# Fitting a minibinder to an AMMECR1 domain

A loop phenylalanine, flanked by two arginines, is the landmark of this site on an AMMECR1 domain-containing protein from Chloroflexota. The binder facing it is an 84-residue minibinder. No experiment backs the structures or binding outcomes here; both are computed predictions.

Target sequence: MSVGGLTPEEKHKLLKLAREALEMGVRGQSMTSLDLDSLPPTLREPGASFVTLTKNGQLRGCIGTLEAHLPLAEDVREHAVAAGLDDYRFPPVSPRELDEIEIDISRLTPPQPLEYTSPEELLQALRPSIDGVVLRDRFRRATFLPQVWEQLPEPESFLDHLCQKMGAPRDYWRCNPLRVEIYQVEEIHEENK

Starting binder: GETFTAKSEQDGKTYTFIFDEKTEKWTAKTEDGKILEAYSQFVNGDIYRLQNDDDDEDSNYATLEFRIEYDGQTLYLVIRVKAQ

The two are predicted to dock like this:
């Protein structure tokens, strides 16, 4: 069961908005204003997303955020353009590549605090394959999306690696209280591009 | 608060990122002193590389990823900070 909330019509609309934004950005065209009042309420509410571009099955760009500060539809448009043009790991997407690009949208639920009093309680509270996890320690922050559980199915290993991603030792979570948040993801895949 | 400096590959300019411990928010400062809001961004590619191959020395780096808007551009910066 997906994290839920979007109808097939709403998913189709988001994918169309992402594709249109990407293509306008890649072709150097002026971005059209989005008429939010014409959209379903769910797409107008604040939302956080990652937009992932793949080309021939390989990562081509991926930009997103954990915190909602824009209407979901605007967040998706902005991240589609950013994934295509502003992912520092890749050259900007060229117009000739557009037909080979597949778009995936990951819609995040708002991260919620996960309270715990011991490392053992933390391990038992995490739900493999369900929870995305954010660790925070002062200015440091790292996240793994739920799909990461496929490769790190054991919570101890998951936390070890996430601590490393945050810039801490692998076992840091065992002796150091951390701020932990969890979220879920609804994945939206482009079928007929 | 903590302060970090990085050069943008997009415009060649240097930006200073400042973390405010009270608000837990970031700001960016331009070379000429203008203060900008800084938004945290995550690059999903690191998620697909679950083993963190780039941390082979066991030196633990935090990766800080920022979005700022300046001079009509959206700029993305990545800063790696050695663990404390």
């Amino acid at each position: 069961m997906s994290v839920g909330g979007l109808t097939p019509e709403e998913k189709h609309k988001l994918l169309k908005l992402a594709r249109e934004a990407l293509e306008m950005g890649v072709r150097g065209q002026s971005m059209t204003s989005l008429d939010l009042d014409s959209l379903p309420p769910t797409l107008r509410e604040p939302g956080a997303s990652f937009v992932t571009l793949t080309k021939n099955g390989q990562l081509r760009g991926c930009i997103g955020t954990l915190e909602a500060h824009l209407p979901l539809a605007e967040d998706v448009r902005e991240h589609a353009v950013a994934a295509g043009l502003d992912d520092y790991r890749f050259p900007p997407v060229s117009p000739r590549e557009l037909d080979e690009i597949e778009i995936d949208i990951s819609r995040l639920t708002p991260p919620q605090p996960l309270e715990y009093t011991s490392p053992e309680e933390l391990l038992q509270a995490l739900r493999p394959s369900i929870d995305g996890v954010v660790l925070r320690d002062r200015f440091r922050r790292a996240t793994f999306l739920p799909q990461v559980w496929e490769q790190l199915p054991e919570p101890e290993s998951f936390l070890d690696h996430l601590c490393q991603k945050m810039g801490a030792p692998r076992d840091y979570w065992r002796c150091n209280p951390l701020r932990v948040e969890i979220y879920q993801v609804e994945e939206i895949h482009e079928e007929n591009k | 608060g903590e302060t970090f400096t990085a050069k943008s590959e997009q415009d060649g300019k240097t930006y200073t990122f400042i973390f405010d411990e009270k608000t837990e928010k970031w700001t960016a400062k331009t070379e000429d002193g203008k203060i900008l809001e800084a938004y945290s961004q995550f690059v999903n590619g690191d998620i697909y590389r679950l083993q963190n191959d780039d941390d082979d020395e066991d030196s633990n780096y935090a990766t800080l990823e920022f979005r700022i808007e300046y001079d009509g551009q959206t700029l993305y910066l990545v800063i790696r900070v050695k663990a404390q």

That phenylalanine is target Phe139, and the binder gathers Phe4, Phe19, Trp26, Leu64 and Val81 around it. Elsewhere, a binder loop carrying Phe42 pairs its backbone with the target strand at Cys62 and Gly64. Each mutant is made from the incumbent, the best design so far, and judged against it.

## Around the target's Phe139 loop

In the computational screen, Q10R is predicted to weaken binding sharply. Binder Gln10 lies in a loop with no lasting hold on the target, and the mutant cannot be placed reliably, so the contacts do not explain the loss.

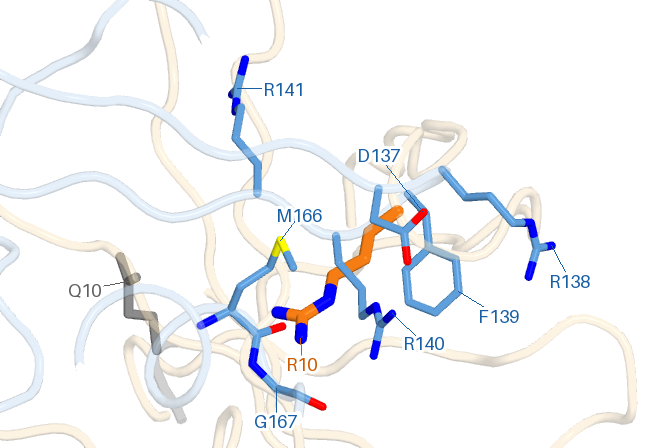
Q10R overlaid on the earlier pose near target Arg138, Phe139 and Arg140, with the old side chain gray, the new one orange and target residues blue. Only one of the repeated predictions is pictured each time, with dashes for its possible hydrogen bonds; the text goes by what most predictions agree on, which may be fewer bonds.

The expected effect of A62V+Y76R on affinity is strongly detrimental. In the incumbent, Ala62 on the fifth strand rests against target Arg140, and Tyr76 on the sixth covers target Ala82 and Asp86. The mutant has no dependable pose, and the blame cannot be divided between the changes.

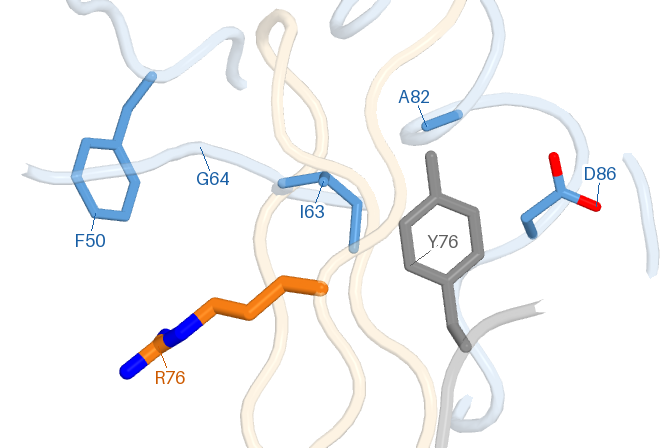
Y76R overlaid on the earlier pose, with target Ile63, Ala82 and Asp86.

For E2K+A83M, the takeaway is that predicted binding deteriorates badly. Binder Glu2, in the N-terminal loop, lies against target Phe139 and forms a salt bridge with Arg138, while binder Ala83 only grazes target Arg140 and Gly167. Lysine would plausibly repel that Arg138, but the mutant's placement is uncertain and the methionine may contribute.

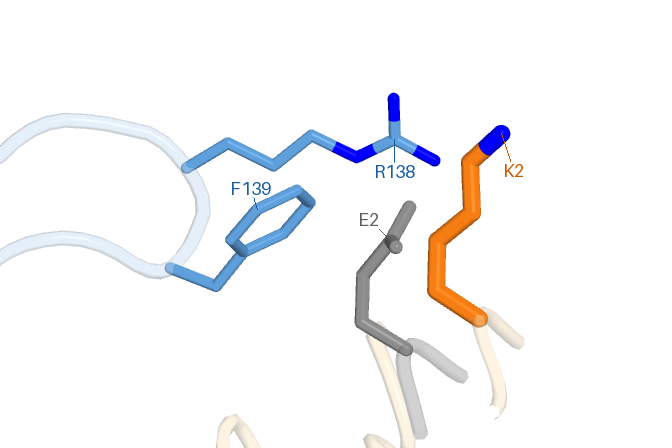
E2K beside target Arg138 and Phe139.

A62E alone, compared with the incumbent, produces much looser modelled binding. A glutamate might seem a natural partner for target Arg140, which the alanine touches, yet no convincing complex forms. The position probably has room only for a small side chain, a reading that also fits the valine mutant.

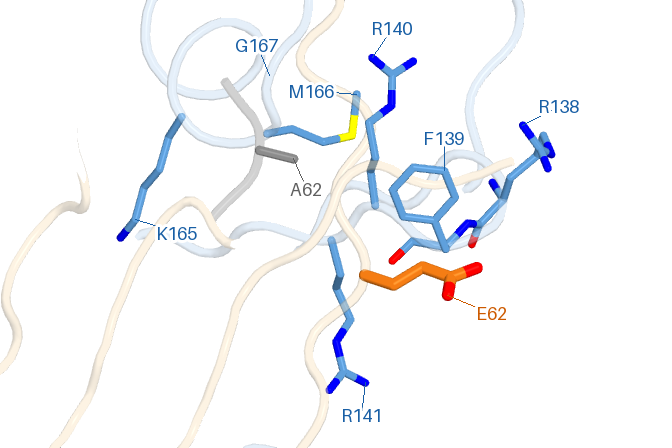
A62E overlaid on the earlier pose, with target Phe139, Arg140 and Met166.

## The binder's central loop

Following S40E, the binder is predicted to hold the target far more tightly. Binder Ser40 hydrogen-bonds to target Arg141; glutamate turns this into a salt bridge and keeps the backbone hydrogen bond to target Thr65. Along the loop, binder Phe42 loses target Ala142, but binder Asn44 gains packing against target Phe144 and hydrogen bonds to the backbone of Thr143 and Leu145. The charge pair may help seat the whole loop. This mutant becomes the incumbent.

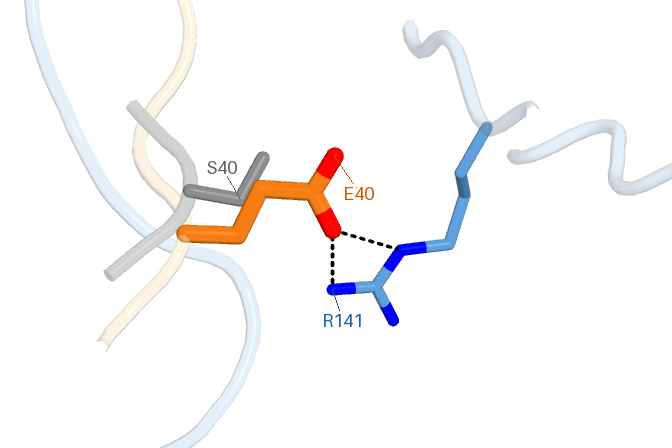
S40E with target Arg141.

The computed outcome of N44L is a less stable complex. Leucine keeps the backbone bonds to target Cys62 and Arg89 and still packs in the same niche, but it cannot make asparagine's hydrogen bonds to the target main chain at Thr143 and Leu145. Binder Gly45 also loses its bond to target Gln151. The niche seems to prefer a polar side chain.

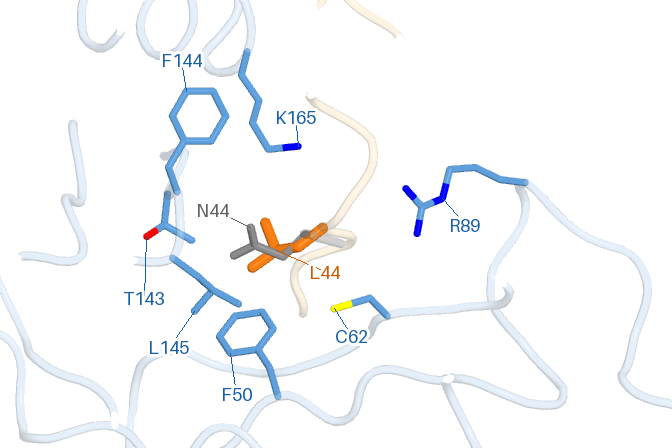
N44L among target Cys62, Arg89, Thr143 and Leu145.

## The polar rim

In the screen, E24D is predicted to leave binding essentially unchanged. From the binder's third strand, either acid forms a salt bridge with target Arg179, so the extra methylene appears unnecessary. Glu24 stays, since a tie leaves the incumbent in place.

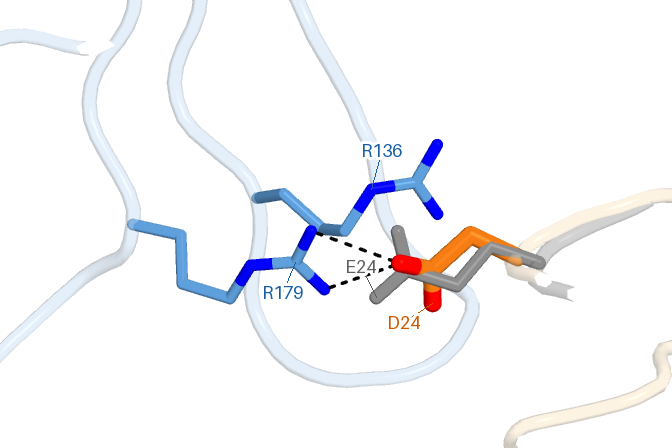
E24D with target Arg136 and Arg179.

From E2D, no real effect on affinity is expected. Aspartate gives up packing against target Arg138 but keeps the salt bridge to it and the contact with Phe139. Taken with the lysine mutant, this suggests that charge matters more than length here.

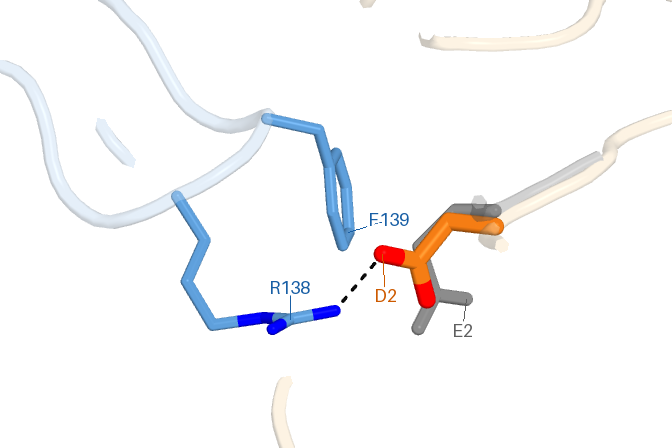
E2D beside target Arg138 and Phe139.

The takeaway for N60H is that predicted binding holds steady. In the incumbent, loop residue Asn60 merely brushes target Gly167, Ala168 and Pro169, and histidine finds no regular partner. There is apparently little to lose.

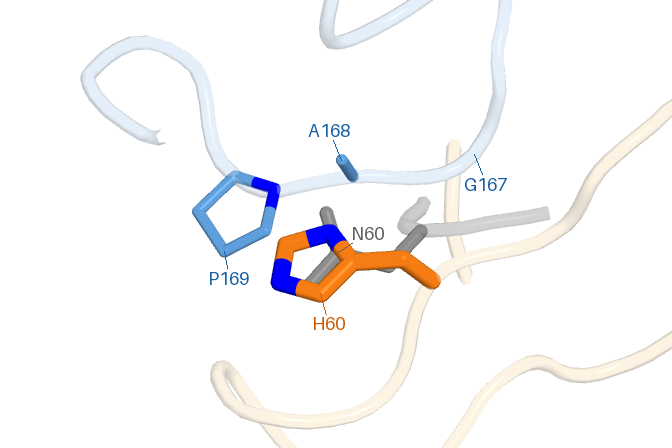
N60H near target Gly167, Ala168 and Pro169.

R67K, set against the incumbent, produces about equivalent modelled binding. Lysine preserves the salt bridge from the binder's fifth strand to target Glu78, packs against that residue and adds a hydrogen bond to target His69. Either cation seems to serve.

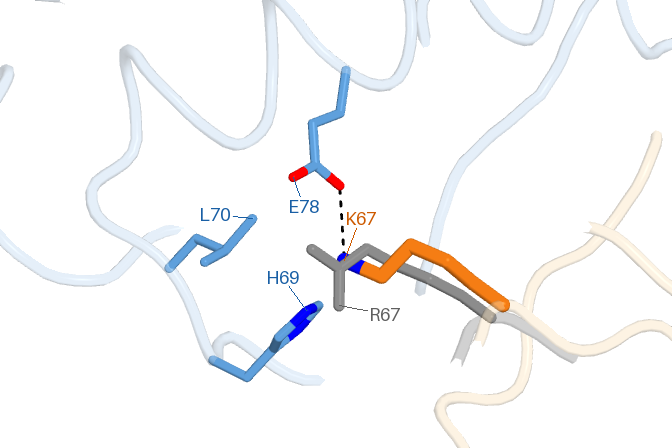
R67K with target His69, Leu70 and Glu78.

## Target Lys165 and Tyr88

Following G45D+E65M, the binder is expected to bind more tightly. Gly45, in the binder's central loop, offers only a backbone hydrogen bond to target Gln151; aspartate instead lies against target Phe144 and forms a salt bridge with Lys165. On the binder's fifth strand, Glu65 skims target Ile63, Asp86 and Tyr88, whereas methionine settles onto that isoleucine and tyrosine.

Both changes make chemical sense: one puts an acid beside a lysine, and the other removes an acid from a largely hydrophobic patch next to an aspartate. Neither is tested alone, so the credit belongs to the pair. Binder Gln41 also gains a hydrogen bond to target His79, and binder Asp54 a salt bridge to target Arg170. Both changes join S40E in the new incumbent.

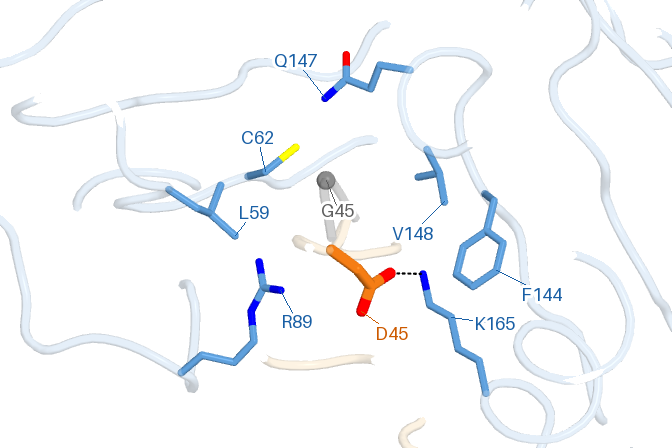
G45D among target Arg89, Phe144 and Lys165.

## The target's Glu78 helix and the binder's tail

The computed outcome of R67P+Q84N is a greatly destabilized complex. Proline abandons the salt bridge to target Glu78 and, lacking an amide hydrogen, may distort the binder's strand. At the binder's C-terminus, Gln84 hydrogen-bonds to target Arg140 and Tyr172 and pairs with the backbone of Gly167; the shorter asparagine hardly reaches that arginine. Either loss could account for the drop.

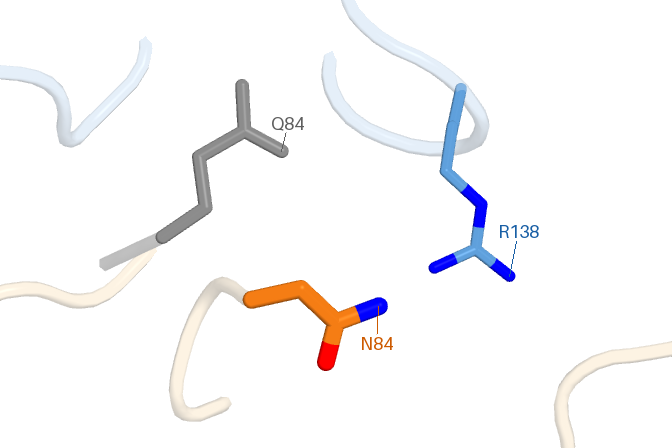
Q84N, with the old binder overlaid on the new pose and target Arg138 drawn.

In the screen, Y39R is predicted to leave binding about where it is. Both side chains lean on target His69 from the central loop, and arginine adds a salt bridge to target Glu78. Losses elsewhere may offset it, including the hydrogen bond from binder Tyr76 to the same glutamate and the backbone bond from binder Glu40 to target Thr65.

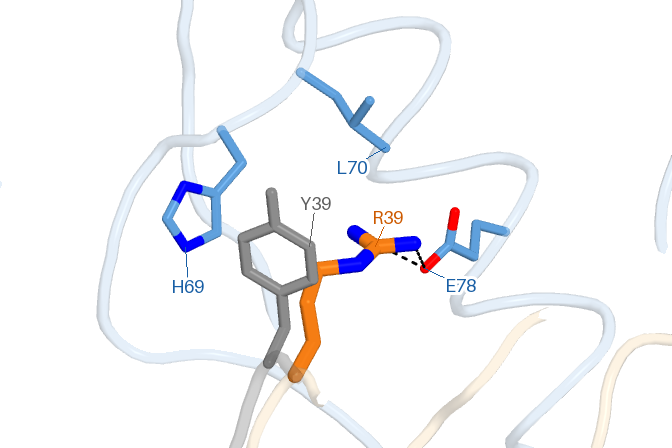
Y39R with target His69, Leu70 and Glu78.

## Around target Arg89

From V43I+R49W, no appreciable effect on affinity is expected. In the central loop, isoleucine reproduces valine's packing against target Tyr88 and Arg89 and its backbone bond to target Lys165. On the binder's helix, tryptophan trades arginine's contact with target Phe90 for one with Arg89. The added bulk seems to buy nothing.

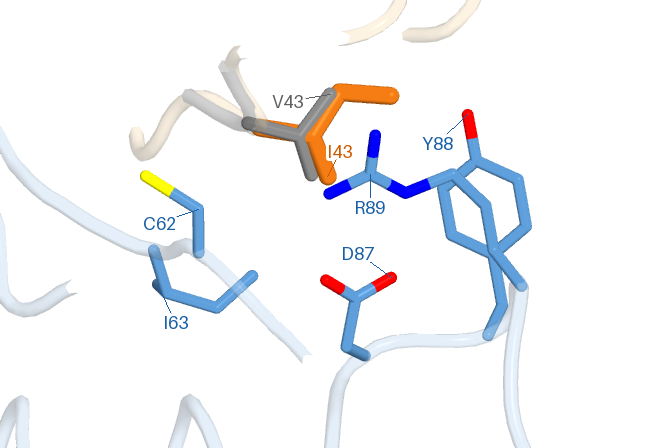
V43I beside target Ile63, Tyr88 and Arg89.

For Q41S+N44D, the takeaway is that modelled binding holds steady. Serine drops the binder's hydrogen bond to target His79. Aspartate keeps asparagine's packing against target Cys62 and Leu145, makes a salt bridge to Arg89 in place of a backbone bond, and hydrogen-bonds to Gln147. The changes may cancel or each be neutral; the result is compatible with a polar preference at binder position 44.

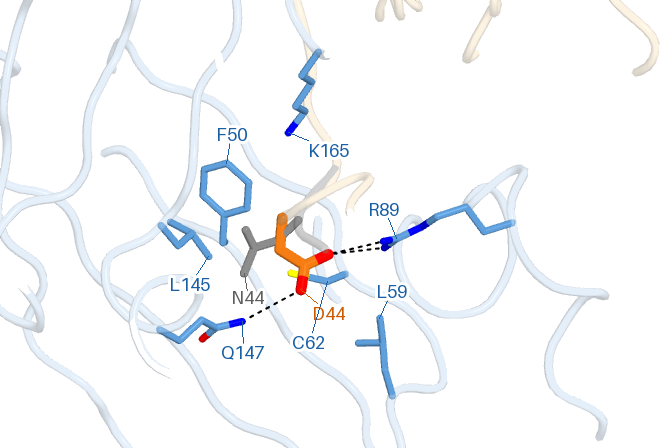
N44D among target Cys62, Arg89, Leu145 and Gln147.

## The flanks at target Asp86 and Arg170

Y76S, compared with the incumbent, produces roughly equivalent predicted binding. Binder Tyr76 hydrogen-bonds to target Glu78 and covers Ala82 and Asp86; serine contacts only the aspartate, but hydrogen-bonds to it. The ring appears dispensable when a small polar group finds a partner of its own.

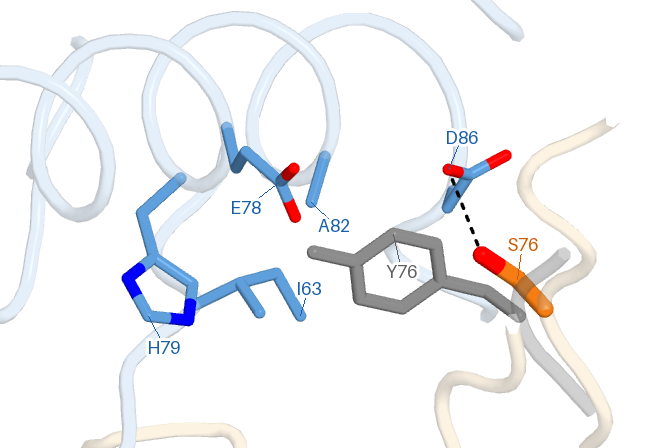
Y76S with target Glu78, Ala82 and Asp86.

The computed outcome of D54Y is a complex of much the same stability. The binder's helix loses its salt bridge to target Arg170, and tyrosine only grazes target Gln164. The binder's tail also sheds some contact with target Arg140 and Gly167. That salt bridge probably contributes little, as it also disappears without net cost in Y39R and Y76S.

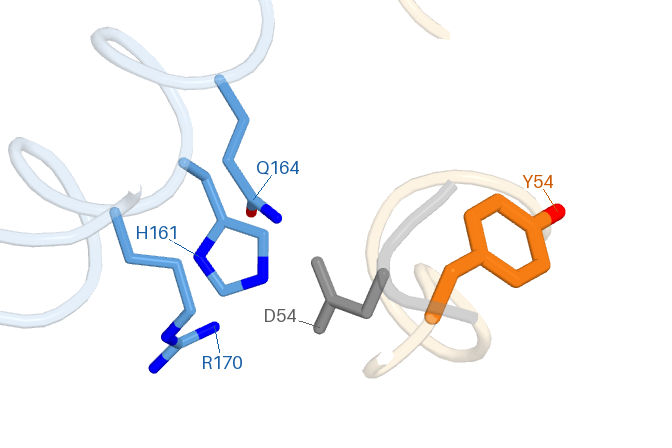
D54Y near target His161, Gln164 and Arg170.

## The whole interface

The best design overall is S40E+G45D+E65M, predicted to bind far better than the starting binder.

Its sequence: GETFTAKSEQDGKTYTFIFDEKTEKWTAKTEDGKILEAYEQFVNDDIYRLQNDDDDEDSNYATLMFRIEYDGQTLYLVIRVKAQ

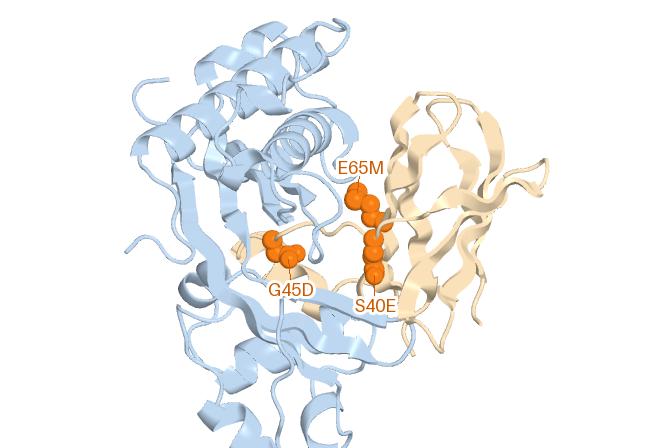
The whole complex, target pale blue and binder pale orange, with the side chains of S40E+G45D+E65M as orange spheres.

The predictions favor a binder that holds this target in two main places. Around target Phe139 they retain a cluster of aromatic and aliphatic side chains, itself never varied, edged by acids: glutamate or aspartate at binder position 2 for target Arg138, and at 24 for target Arg179. In the central loop, around binder Phe42, they favor glutamate at 40 facing target Arg141, the clearest single gain, with valine or isoleucine at 43 and a small polar residue at 44. Binder Asp45 against target Lys165 and binder Met65 against target Ile63 and Tyr88 are favored as a pair. Target Glu78 accepts either arginine or lysine at binder position 67.

Binder positions 39, 49, 54, 60 and 76 each tolerate a quite different side chain, and an extra salt bridge does not always improve predicted binding. The predictions argue against enlarging binder Ala62, against leucine at 44 and against arginine at 10. Less certainly, since each comes from a double mutant, they also disfavor lysine at binder position 2, proline at 67 and a shortened side chain at 84.